# Minibinder design against molybdopterin adenylyltransferase

The target is a molybdopterin adenylyltransferase from the Terrabacteria group, possibly a single domain of the protein. The site spans a strand and its neighbouring loops and helices, with a mix of hydrophobic and charged side chains.

Target sequence: MIKIAVVTISDSASRGQRESTSDKVIAEMVKNIGSVESQIIIPDELDTIVECLQKLADENFMDIILTTGGTGLSPRDVTPEATYKVIDREIIGIPEKMRIETSKYSPNAILSRAVAGTRKDTLIINLPGSPKAVKECLGTILPVLVHTVDVIKGRVVRCGG

Starting minibinder, 63 residues: MSKAAKELLKLAKEEGIKVEVKESKNGIPYYLGAKPEKPGSMSNEEAWAIARRLQREAFKKFQ

In silico complex, binder last:
């Protein structure tokens, strides 16, 4: 069973100033791929995000960590920087695919600074903050998530080419 | 630990969940995990929903 964590990164959601719904959308969309083992809400703070991602990967042994929020151009948007500090290898194609496909729905999709990568056997992917953008981005990559995990864990000898 | 973070921990215990509570540098209480204190007493989803609500309540009380 693929173990999935969902992390909402939002100062306002952490303060209770808005209801977080993107994490619920994520959980619903991935329920047939694996088991959502954790849903957390943390503030937009670099050290906090790094600590959270490290714990989920290193101590809780998550196969996939999906973050939502903090990928834009605001000075407070630091999720990509935190993710870079945590991952061993970047998977450039995942955020590229998400930006290209979702730009069909919003010209601002190209402003996303989302990152995806691996930390040992854990796949980490940044998703946007809004529920609509989450549906679009996550929907684009859902078809390959299981295969990607299998490749990371060395269960696939060849993935084409 | 701040008053808000201590309140989150207290409320979580009263609701029957275990949480690992932290505080941001801006005084926002948050958690790094939530689970039922007694295994099987509720679903994981119920525990997360409780933790999310209590995080909001603890912050509002001490802002």
């Amino acid at each position: 069973m693929i173990k999935i964590a969902v992390v909402t990164i939002s100062d306002s959601a952490s303060r209770g100033q808005r209801e977080s719904t993107s994490d619920k959308v994520i959980a619903e969309m991935v329920k047939n791929i694996g088991s959502v083992e954790s849903q957390i809400i943390i503030p937009d703070e670099l050290d906090t995000i790094v600590e959270c991602l490290q714990k989920l990967a290193d101590e809780n042994f998550m196969d996939i960590i999906l973050t939502t929020g903090g990928t834009g151009l605001s000075p407070r948007d630091v999720t990509p920087e935190a993710t870079y500090k945590v991952i061993d290898r970047e998977i450039i194609g995942i955020p590229e695919k998400m930006r290209i496909e979702t730009s069909k729905y919003s010209p601002n999709a190209i402003l996303s600074r989302a990152v995806a990568g691996t930390r040992k056997d854990t796949l980490i992917i940044n998703l946007p903050g809004s529920p609509k953008a989450v549906k679009e981005c996550l929907g684009t990559i859902l078809p390959v998530l299981v295969h990607t995990v299998d490749v990371i864990k060395g269960r696939v000898v060849r993935c084409g080419g | 630990m701040s008053k808000a973070a201590k309140e989150l921990l207290k409320l979580a215990k009263e609701e029957g969940i275990k949480v690992e509570v932290k505080e941001s540098k801006n005084g926002i209480p948050y958690y790094l995990g939530a689970k039922p204190e007694k295994p099987g007493s509720m679903s994981n989803e119920e525990a997360w929903a409780i933790a999310r609500r209590l995080q909001r309540e603890a912050f509002k009380k001490f802002q």

All structures and effects on binding described here are computed predictions, with no laboratory measurement behind them. Each variant is made from, and compared with, the parent sequence, meaning the best design up to that point.

## 1. Trp48 to Tyr

I'd call Trp48 to Tyr a predicted winner for binding the target. On the binder's second helix, tryptophan lies across target Val36, Glu37, Ser38 and Gln39, while tyrosine covers only the last two. Elsewhere, binder Asn26 settles against target Glu45. The smaller ring may fit beside the target strand more easily, though the contacts do not establish why. The edit enters the parent sequence.

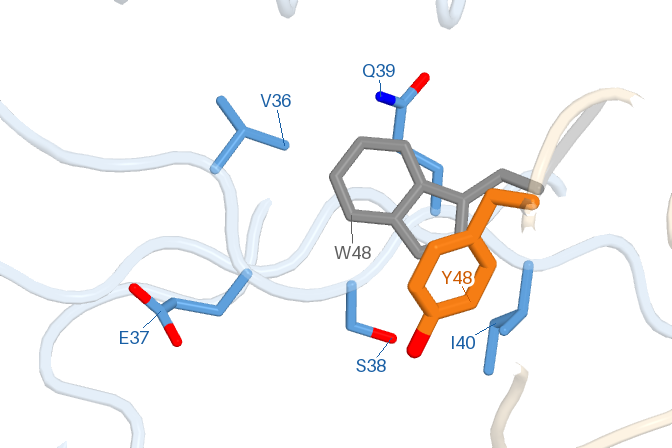
Trp48 to Tyr, with the old side chain in gray, the new one in orange and target Val36 through Ile40 in blue. The close-ups each come from a single predicted structure, whose polar contacts are dashed; a bond that most other predictions lack is treated as absent in the text.

## 2. Tyr31 to Trp and Arg56 to Phe

Annotation for Tyr31 to Trp with Arg56 to Phe: predicted to be strongly affinity-reducing. On the binder's second strand, Trp31 still touches target Ile40 but lacks tyrosine's hydrogen bond to the target Gln39 backbone. On the second helix, Phe56 keeps target Gly16 and reaches Glu19, whose charge it cannot complement. Either edit could be responsible, and neither is kept.

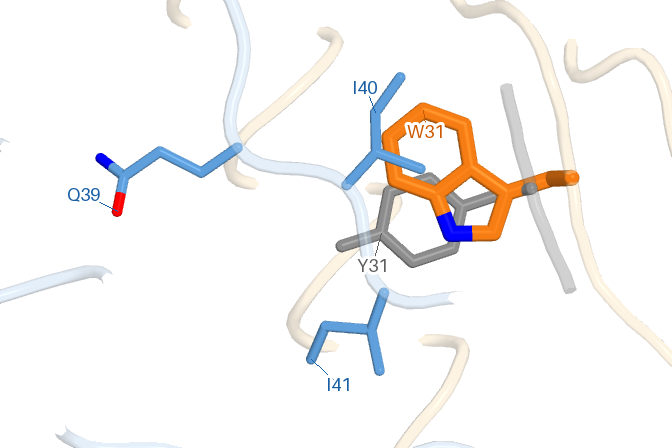
Tyr31 to Trp beside target Gln39, Ile40 and Ile41.

## 3. Ser24 to Lys and Asn26 to Lys

Note on Ser24 to Lys with Asn26 to Lys: predicted binding goes down sharply. Ser24 on the binder's first strand and Asn26 in the following loop both hydrogen-bond to target Glu45. In a shifted pose, binder Lys24 bonds to target Thr48 instead, Lys26 finds no stable partner, and Lys25 loses its links to target Glu45 and Asp47. Short polar groups seem to suit this acidic patch better than added positive charge.

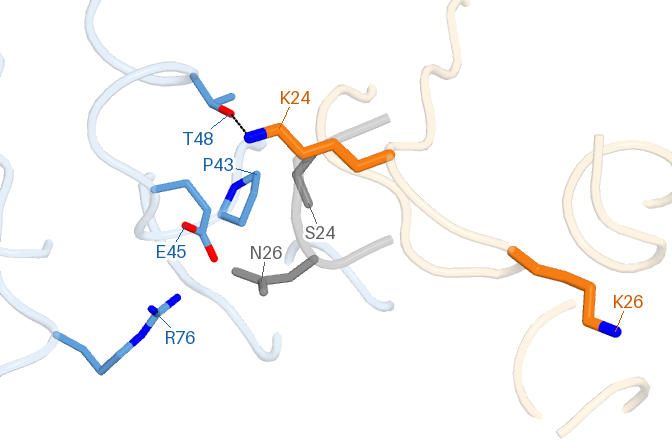
Ser24 to Lys and Asn26 to Lys near target Pro43, Glu45, Thr48 and Arg76.

## 4. Ile28 to His and Tyr31 to Leu

For the variant with Ile28 to His and Tyr31 to Leu, we'd expect binding to be far weaker than the parent sequence's. On the parent's second strand, Ile28 nestles against target Ser14, Arg15 and Pro43, while Tyr31 engages target Gln39 and Ile40. The variant cannot be placed reliably on the target, so its contacts are unknown. Giving up a hydrophobic contact and a hydrogen-bonding hydroxyl together is a plausible cause.

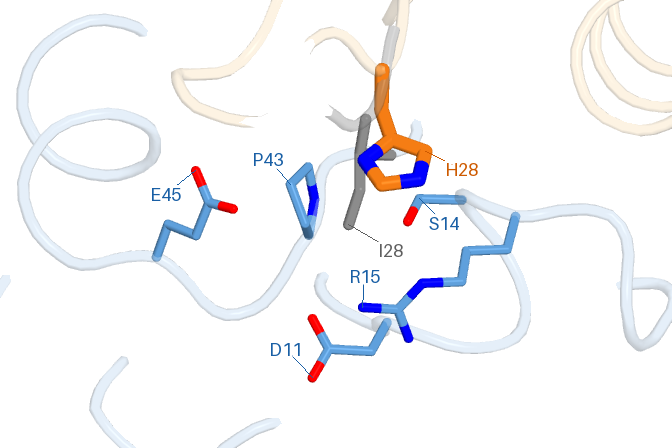
Ile28 to His with target Ser14, Arg15 and Pro43.

## 5. Arg52 to Ala

I'd call Arg52 to Ala a predicted loser for binding the target. From the binder's second helix, arginine forms a salt bridge with target Asp23, bonds to the Ser20 backbone and rests on Ile41. Alanine only grazes Ile41. The edit also removes a positive charge near target Lys24, but here that relief apparently fails to cover the losses.

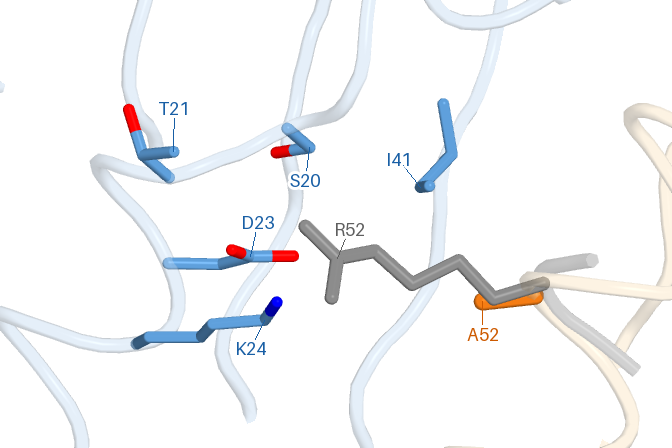
Arg52 to Ala among target Ser20, Asp23, Lys24 and Ile41.

## 6. Phe59 to Asp

Annotation for Phe59 to Asp: strongly affinity-reducing, as modelled. Near the end of the binder's second helix, phenylalanine leans on target Arg15. Aspartate keeps that contact and adds a salt bridge, while binder Asn26 loses its packing against target Glu45. These contacts do not explain so large a drop. An exposed ion pair may not repay the cost of stripping water from its charges.

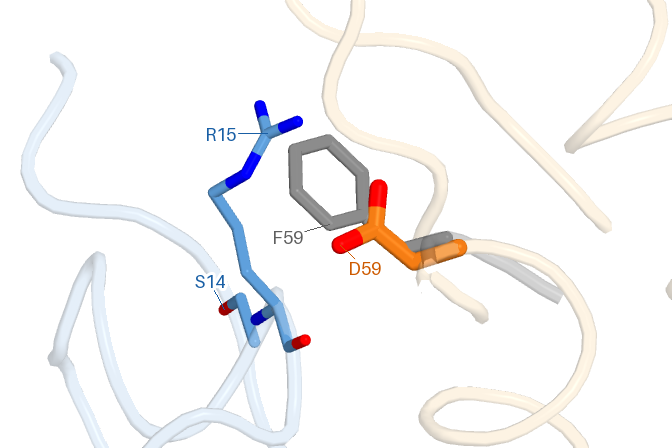
Phe59 to Asp next to target Ser14 and Arg15.

## 7. Lys25 to Asn and Arg56 to Ile

Note on Lys25 to Asn with Arg56 to Ile: computed binding goes down. In the binder's loop, Asn25 preserves the backbone hydrogen bond to target Glu45 but, being neutral, loses the salt bridge with Asp47. Binder Ile56 touches target Gly16 as arginine does. The salt bridge is the visible loss, although the two edits are not tested apart.

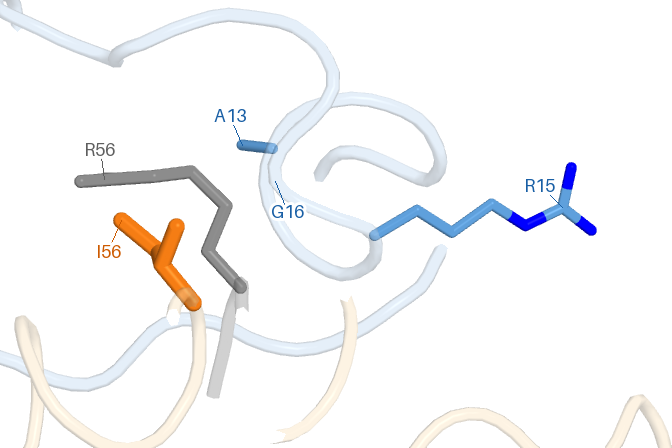
Arg56 to Ile near target Ala13, Arg15 and Gly16.

## 8. Tyr30 to Phe and Arg52 to Asn

For the variant with Tyr30 to Phe and Arg52 to Asn, we'd expect much weaker binding than the parent sequence's. On the binder's second strand, Phe30 still sits on target Ile42, Pro43 and Thr48, but has no hydroxyl to bond with Glu51. Binder Asn52 retains target Ile41 and loses Ser20 and Asp23. Packing survives at both positions, which suggests that the missing polar interactions matter.

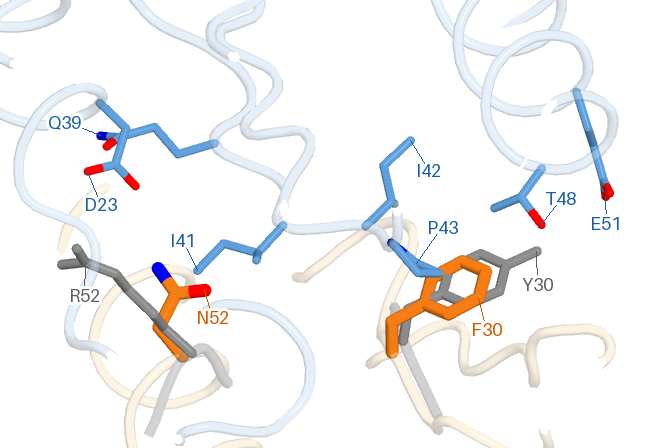
Tyr30 to Phe and Arg52 to Asn with target Asp23, Ile41, Ile42, Pro43, Thr48 and Glu51.

## 9. Lys22 to Phe

I'd call Lys22 to Phe a loser for predicted binding. On the binder's first strand, lysine pairs with target Glu51. Phenylalanine gives up that salt bridge to lie against target Lys55, and binder Tyr30 also loses its hydrogen bond to Glu51. The new packing appears too little to make up for depriving that carboxylate of two partners.

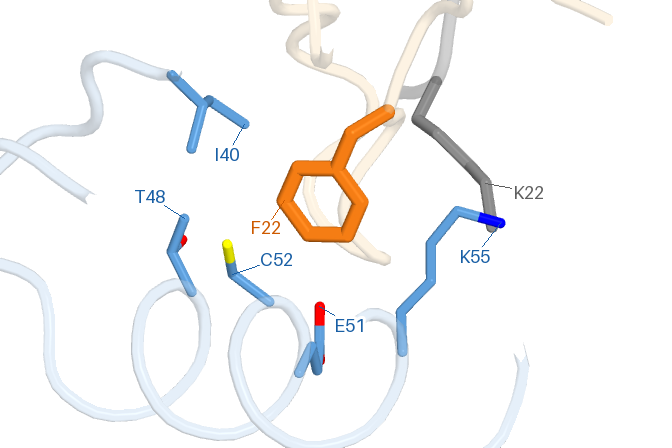
Lys22 to Phe near target Ile40, Glu51, Cys52 and Lys55, with the old binder overlaid on the new pose.

## 10. Leu32 to Phe and Arg56 to Lys

Annotation for Leu32 to Phe with Arg56 to Lys: expected to be affinity-reducing. Leu32, on the binder's second strand, touches target Cys52 and Lys55, and phenylalanine extends this to Ile40 and Leu56. Binder Lys56 keeps target Gly16. However, binder Tyr30 loses its bond to target Glu51, and binder Tyr31 leaves target Ile40. The larger ring may gain contact at its neighbours' expense, though the lysine could also contribute.

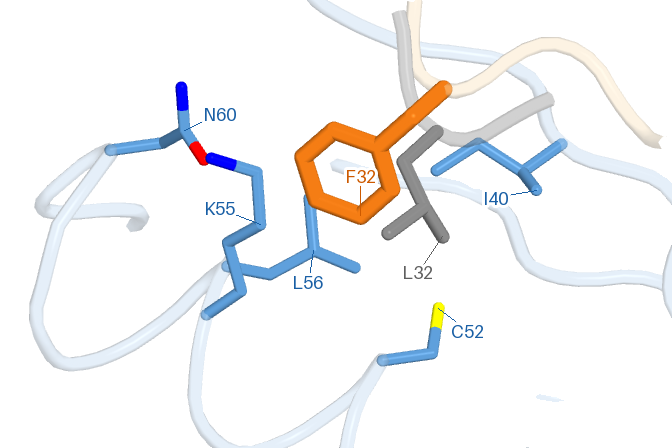
Leu32 to Phe among target Ile40, Cys52, Lys55, Leu56 and Asn60.

## 11. Lys22 to Phe and Phe59 to Ala

Note on Lys22 to Phe with Phe59 to Ala: predicted binding goes up. The binder repositions, and Phe22 trades lysine's salt bridge for broad contact with target Ile40, Glu51, Cys52 and Lys55. Ala59 only brushes target Ser14 and Arg15. Binder Ser24 and Lys25 release target Glu45, with Lys25 moving to Glu51.

Since Phe22 alone is unfavorable in variant 9, Ala59 makes the difference in its presence, perhaps by leaving room for the new pose. Ala59 alone is untested. Both edits join Tyr48 in the parent sequence.

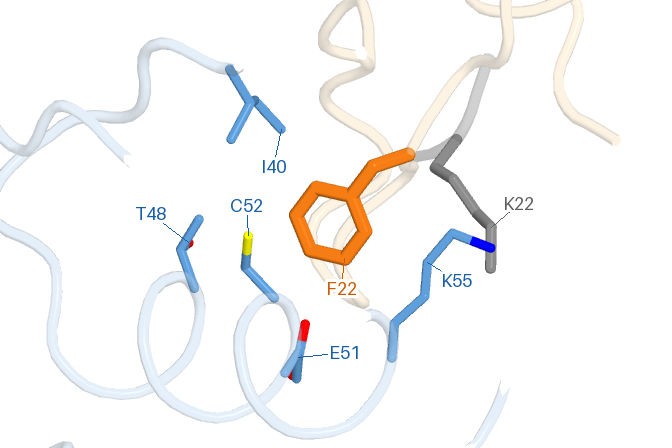
Lys22 to Phe with target Ile40, Glu51, Cys52 and Lys55, the old binder superimposed on the new pose.

## 12. Lys25 to Arg and Lys60 to Tyr

For the variant with Lys25 to Arg and Lys60 to Tyr, we'd expect binding to be far weaker than the parent sequence's. Binder position 25 leaves target Glu51 for a backbone bond to Glu45 and a salt bridge with Asp47. On the second helix, Tyr60 skims target Arg15, where lysine has no lasting contact. Binder Gly33 loses its backbone pairing with target Gln39, possibly a cost of drawing the loop back toward Glu45.

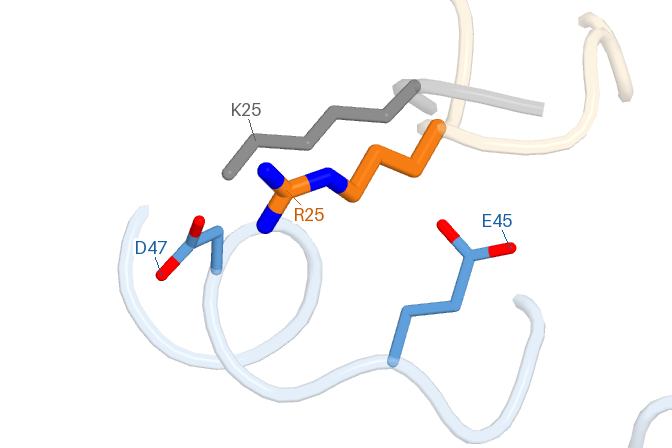
Lys25 to Arg beside target Glu45 and Asp47, with the old binder overlaid on the new pose.

## 13. Gly33 to Asn

I'd call Gly33 to Asn a heavy loser for predicted binding. Just past the binder's second strand, glycine makes a backbone-to-backbone hydrogen bond with target Gln39. Asparagine bonds to target Asn60 instead. Binder Phe22 and Tyr30 come off target Ile40, although Tyr31 gains it. In this pose, a side chain at position 33 seems to disturb both the backbone pairing and nearby packing.

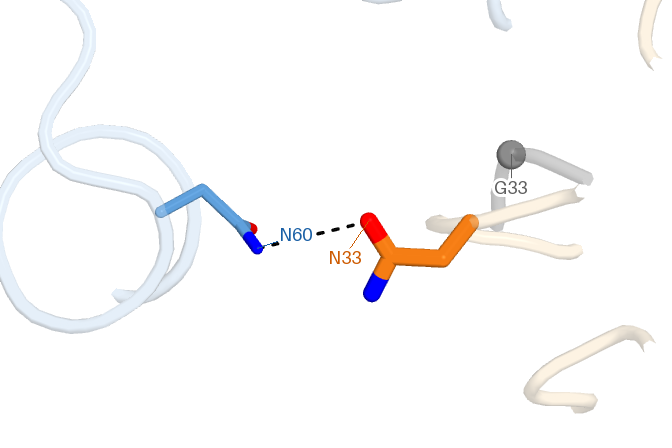
Gly33 to Asn and target Asn60, with the old binder overlaid on the new pose.

## 14. Glu20 to Pro and Phe22 to Tyr

Annotation for Glu20 to Pro with Phe22 to Tyr: computed to be strongly affinity-reducing. On the binder's first strand, proline forfeits glutamate's salt bridge with target Lys55 and its hydrogen bond to Asn60. Tyr22 leaves target Ile40 and Cys52 and hardly reaches Glu51 and Lys55 as the pose moves. Proline may distort the strand, and the added hydroxyl may fit the packed site poorly.

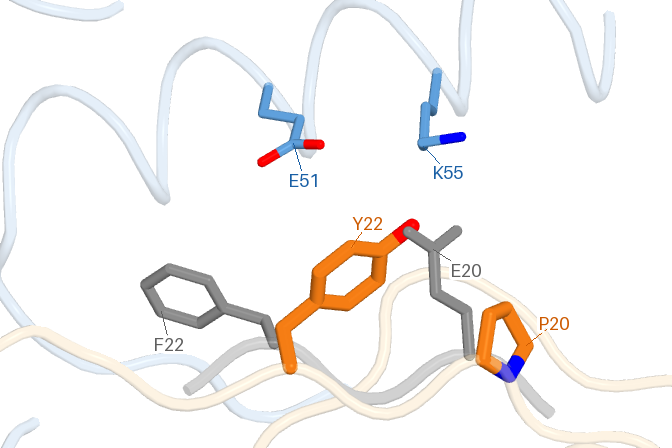
Glu20 to Pro and Phe22 to Tyr near target Glu51 and Lys55, the old binder superimposed on the new pose.

## 15. Ala47 to Leu and Arg52 to Ala

Note on Ala47 to Leu with Arg52 to Ala: modelled binding goes up. Both lie on the binder's second helix, where position 47 has no persistent target contact before or after. Ala52 gives up arginine's bonds to target Glu19 and Ser20 and most contact with Ile41, but removes the charge near Lys24. The pose shifts, returning binder Ser24 and Asn26 to target Glu45 and taking binder Phe22 off target Ile40 and Glu51.

Arg52 to Ala is unfavorable in variant 5, so the difference may come from Leu47, the changed parent or both. The contacts do not settle this. Both edits are carried forward.

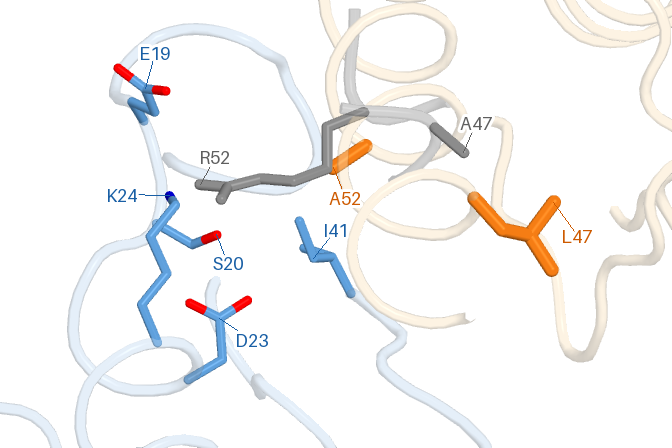
Ala47 to Leu and Arg52 to Ala with target Glu19, Ser20, Asp23, Lys24 and Ile41.

## 16. Asn44 to Tyr and Ala59 to Leu

For the variant with Asn44 to Tyr and Ala59 to Leu, we'd expect much weaker binding than the parent sequence's. Toward opposite ends of the binder's second helix, Asn44 bonds to the target Val36 backbone and Ala59 rests against target Arg15. No dependable bound structure emerges for the variant. Extra bulk at either end might keep the helix from seating.

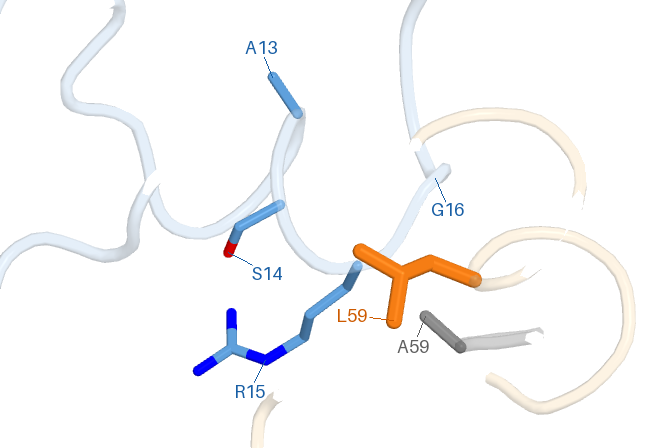
Ala59 to Leu beside target Ala13 through Gly16.

## 17. Tyr48 to Gln and Arg56 to Leu

I'd call Tyr48 to Gln with Arg56 to Leu a predicted loser for binding, by a wide margin. Binder Gln48 exchanges the ring's packing on target Ser38 and Gln39 for contact with Glu37 and a bond to its backbone. Binder Leu56 keeps target Gly16 but loses Glu19. The cost may lie in losing a flat aromatic surface, a positive charge near Glu19, or both.

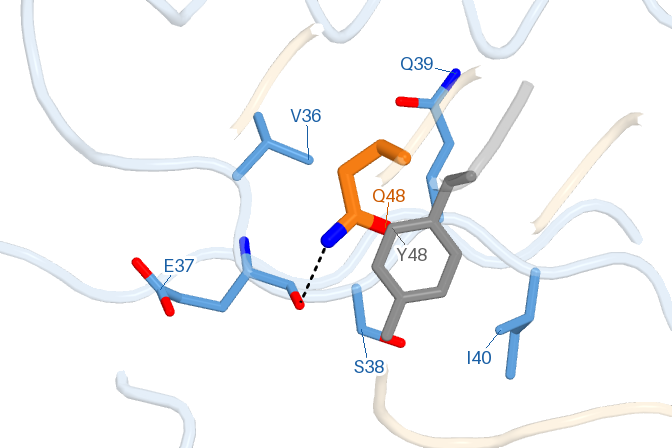
Tyr48 to Gln alongside target Val36 through Ile40.

## 18. Gly33 to Asn

Annotation for Gly33 to Asn on the current parent sequence: predicted to be affinity-enhancing. Here binder Gly33 has no regular target partner, so asparagine adds its hydrogen bond to target Asn60 without sacrificing the backbone bond lost in variant 13. That probably accounts for the reversal. Binder Tyr30, Leu32 and Tyr48 also gain contacts with target Cys52, Ile40 and the Val36 backbone, respectively. The edit is kept.

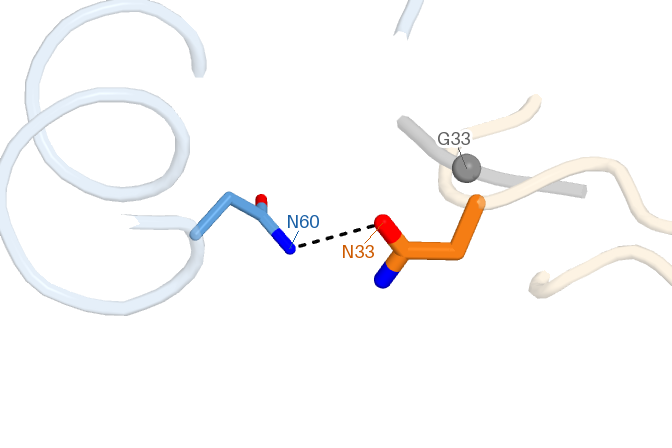
Gly33 to Asn next to target Asn60.

## The resulting design

Variant 18 is the best design overall, with far better predicted binding than the start and a confidently modelled interface. It carries Lys22 to Phe, Gly33 to Asn, Ala47 to Leu, Trp48 to Tyr, Arg52 to Ala and Phe59 to Ala.

Final sequence: MSKAAKELLKLAKEEGIKVEVFESKNGIPYYLNAKPEKPGSMSNEELYAIAARLQREAAKKFQ

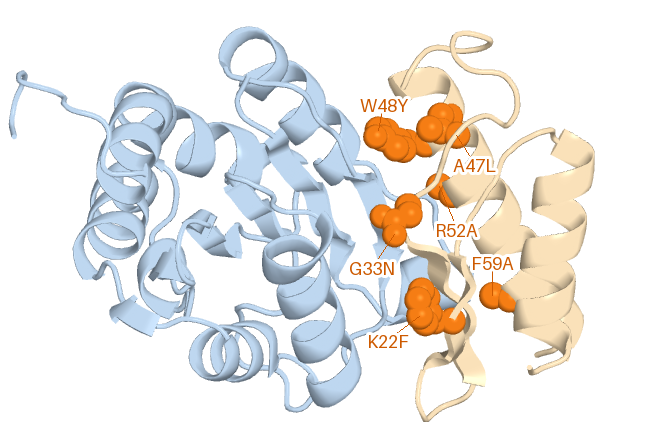
The final complex, with the target in pale blue, the binder in pale orange and side chains that differ from the start as orange spheres.

## What this target wants from a binder

The predictions favor a binder strand of hydrophobic and aromatic side chains, Ile28, Tyr30, Tyr31 and Leu32, covering target Ile40, Ile42, Pro43 and the adjacent helix. Binder Tyr31 also bonds to the target Gln39 backbone. Beside this strand, they favor short polar residues at binder positions 24 and 26 for target Glu45, and lysine at 25 for target Asp47. Much of this evidence comes from paired edits, so individual preferences are tentative.

Along the binder's second helix, tyrosine is favored at 48, against target Val36 through Gln39. Binder Asn44 and Gln55 bond to the target backbone, and Arg56 lies against target Gly16 and Glu19. Phe22 with Ala59, and Leu47 with Ala52, are favored as pairs, and Asn33 only where it displaces no backbone bond.

The predictions argue against lysines at binder positions 24 and 26 together, aspartate at 59, proline at 20 with tyrosine at 22, and added bulk at both ends of the second helix. A new salt bridge or broader packing does not by itself improve predicted binding, and an edit rejected in one pose can be worth retesting once the pose changes.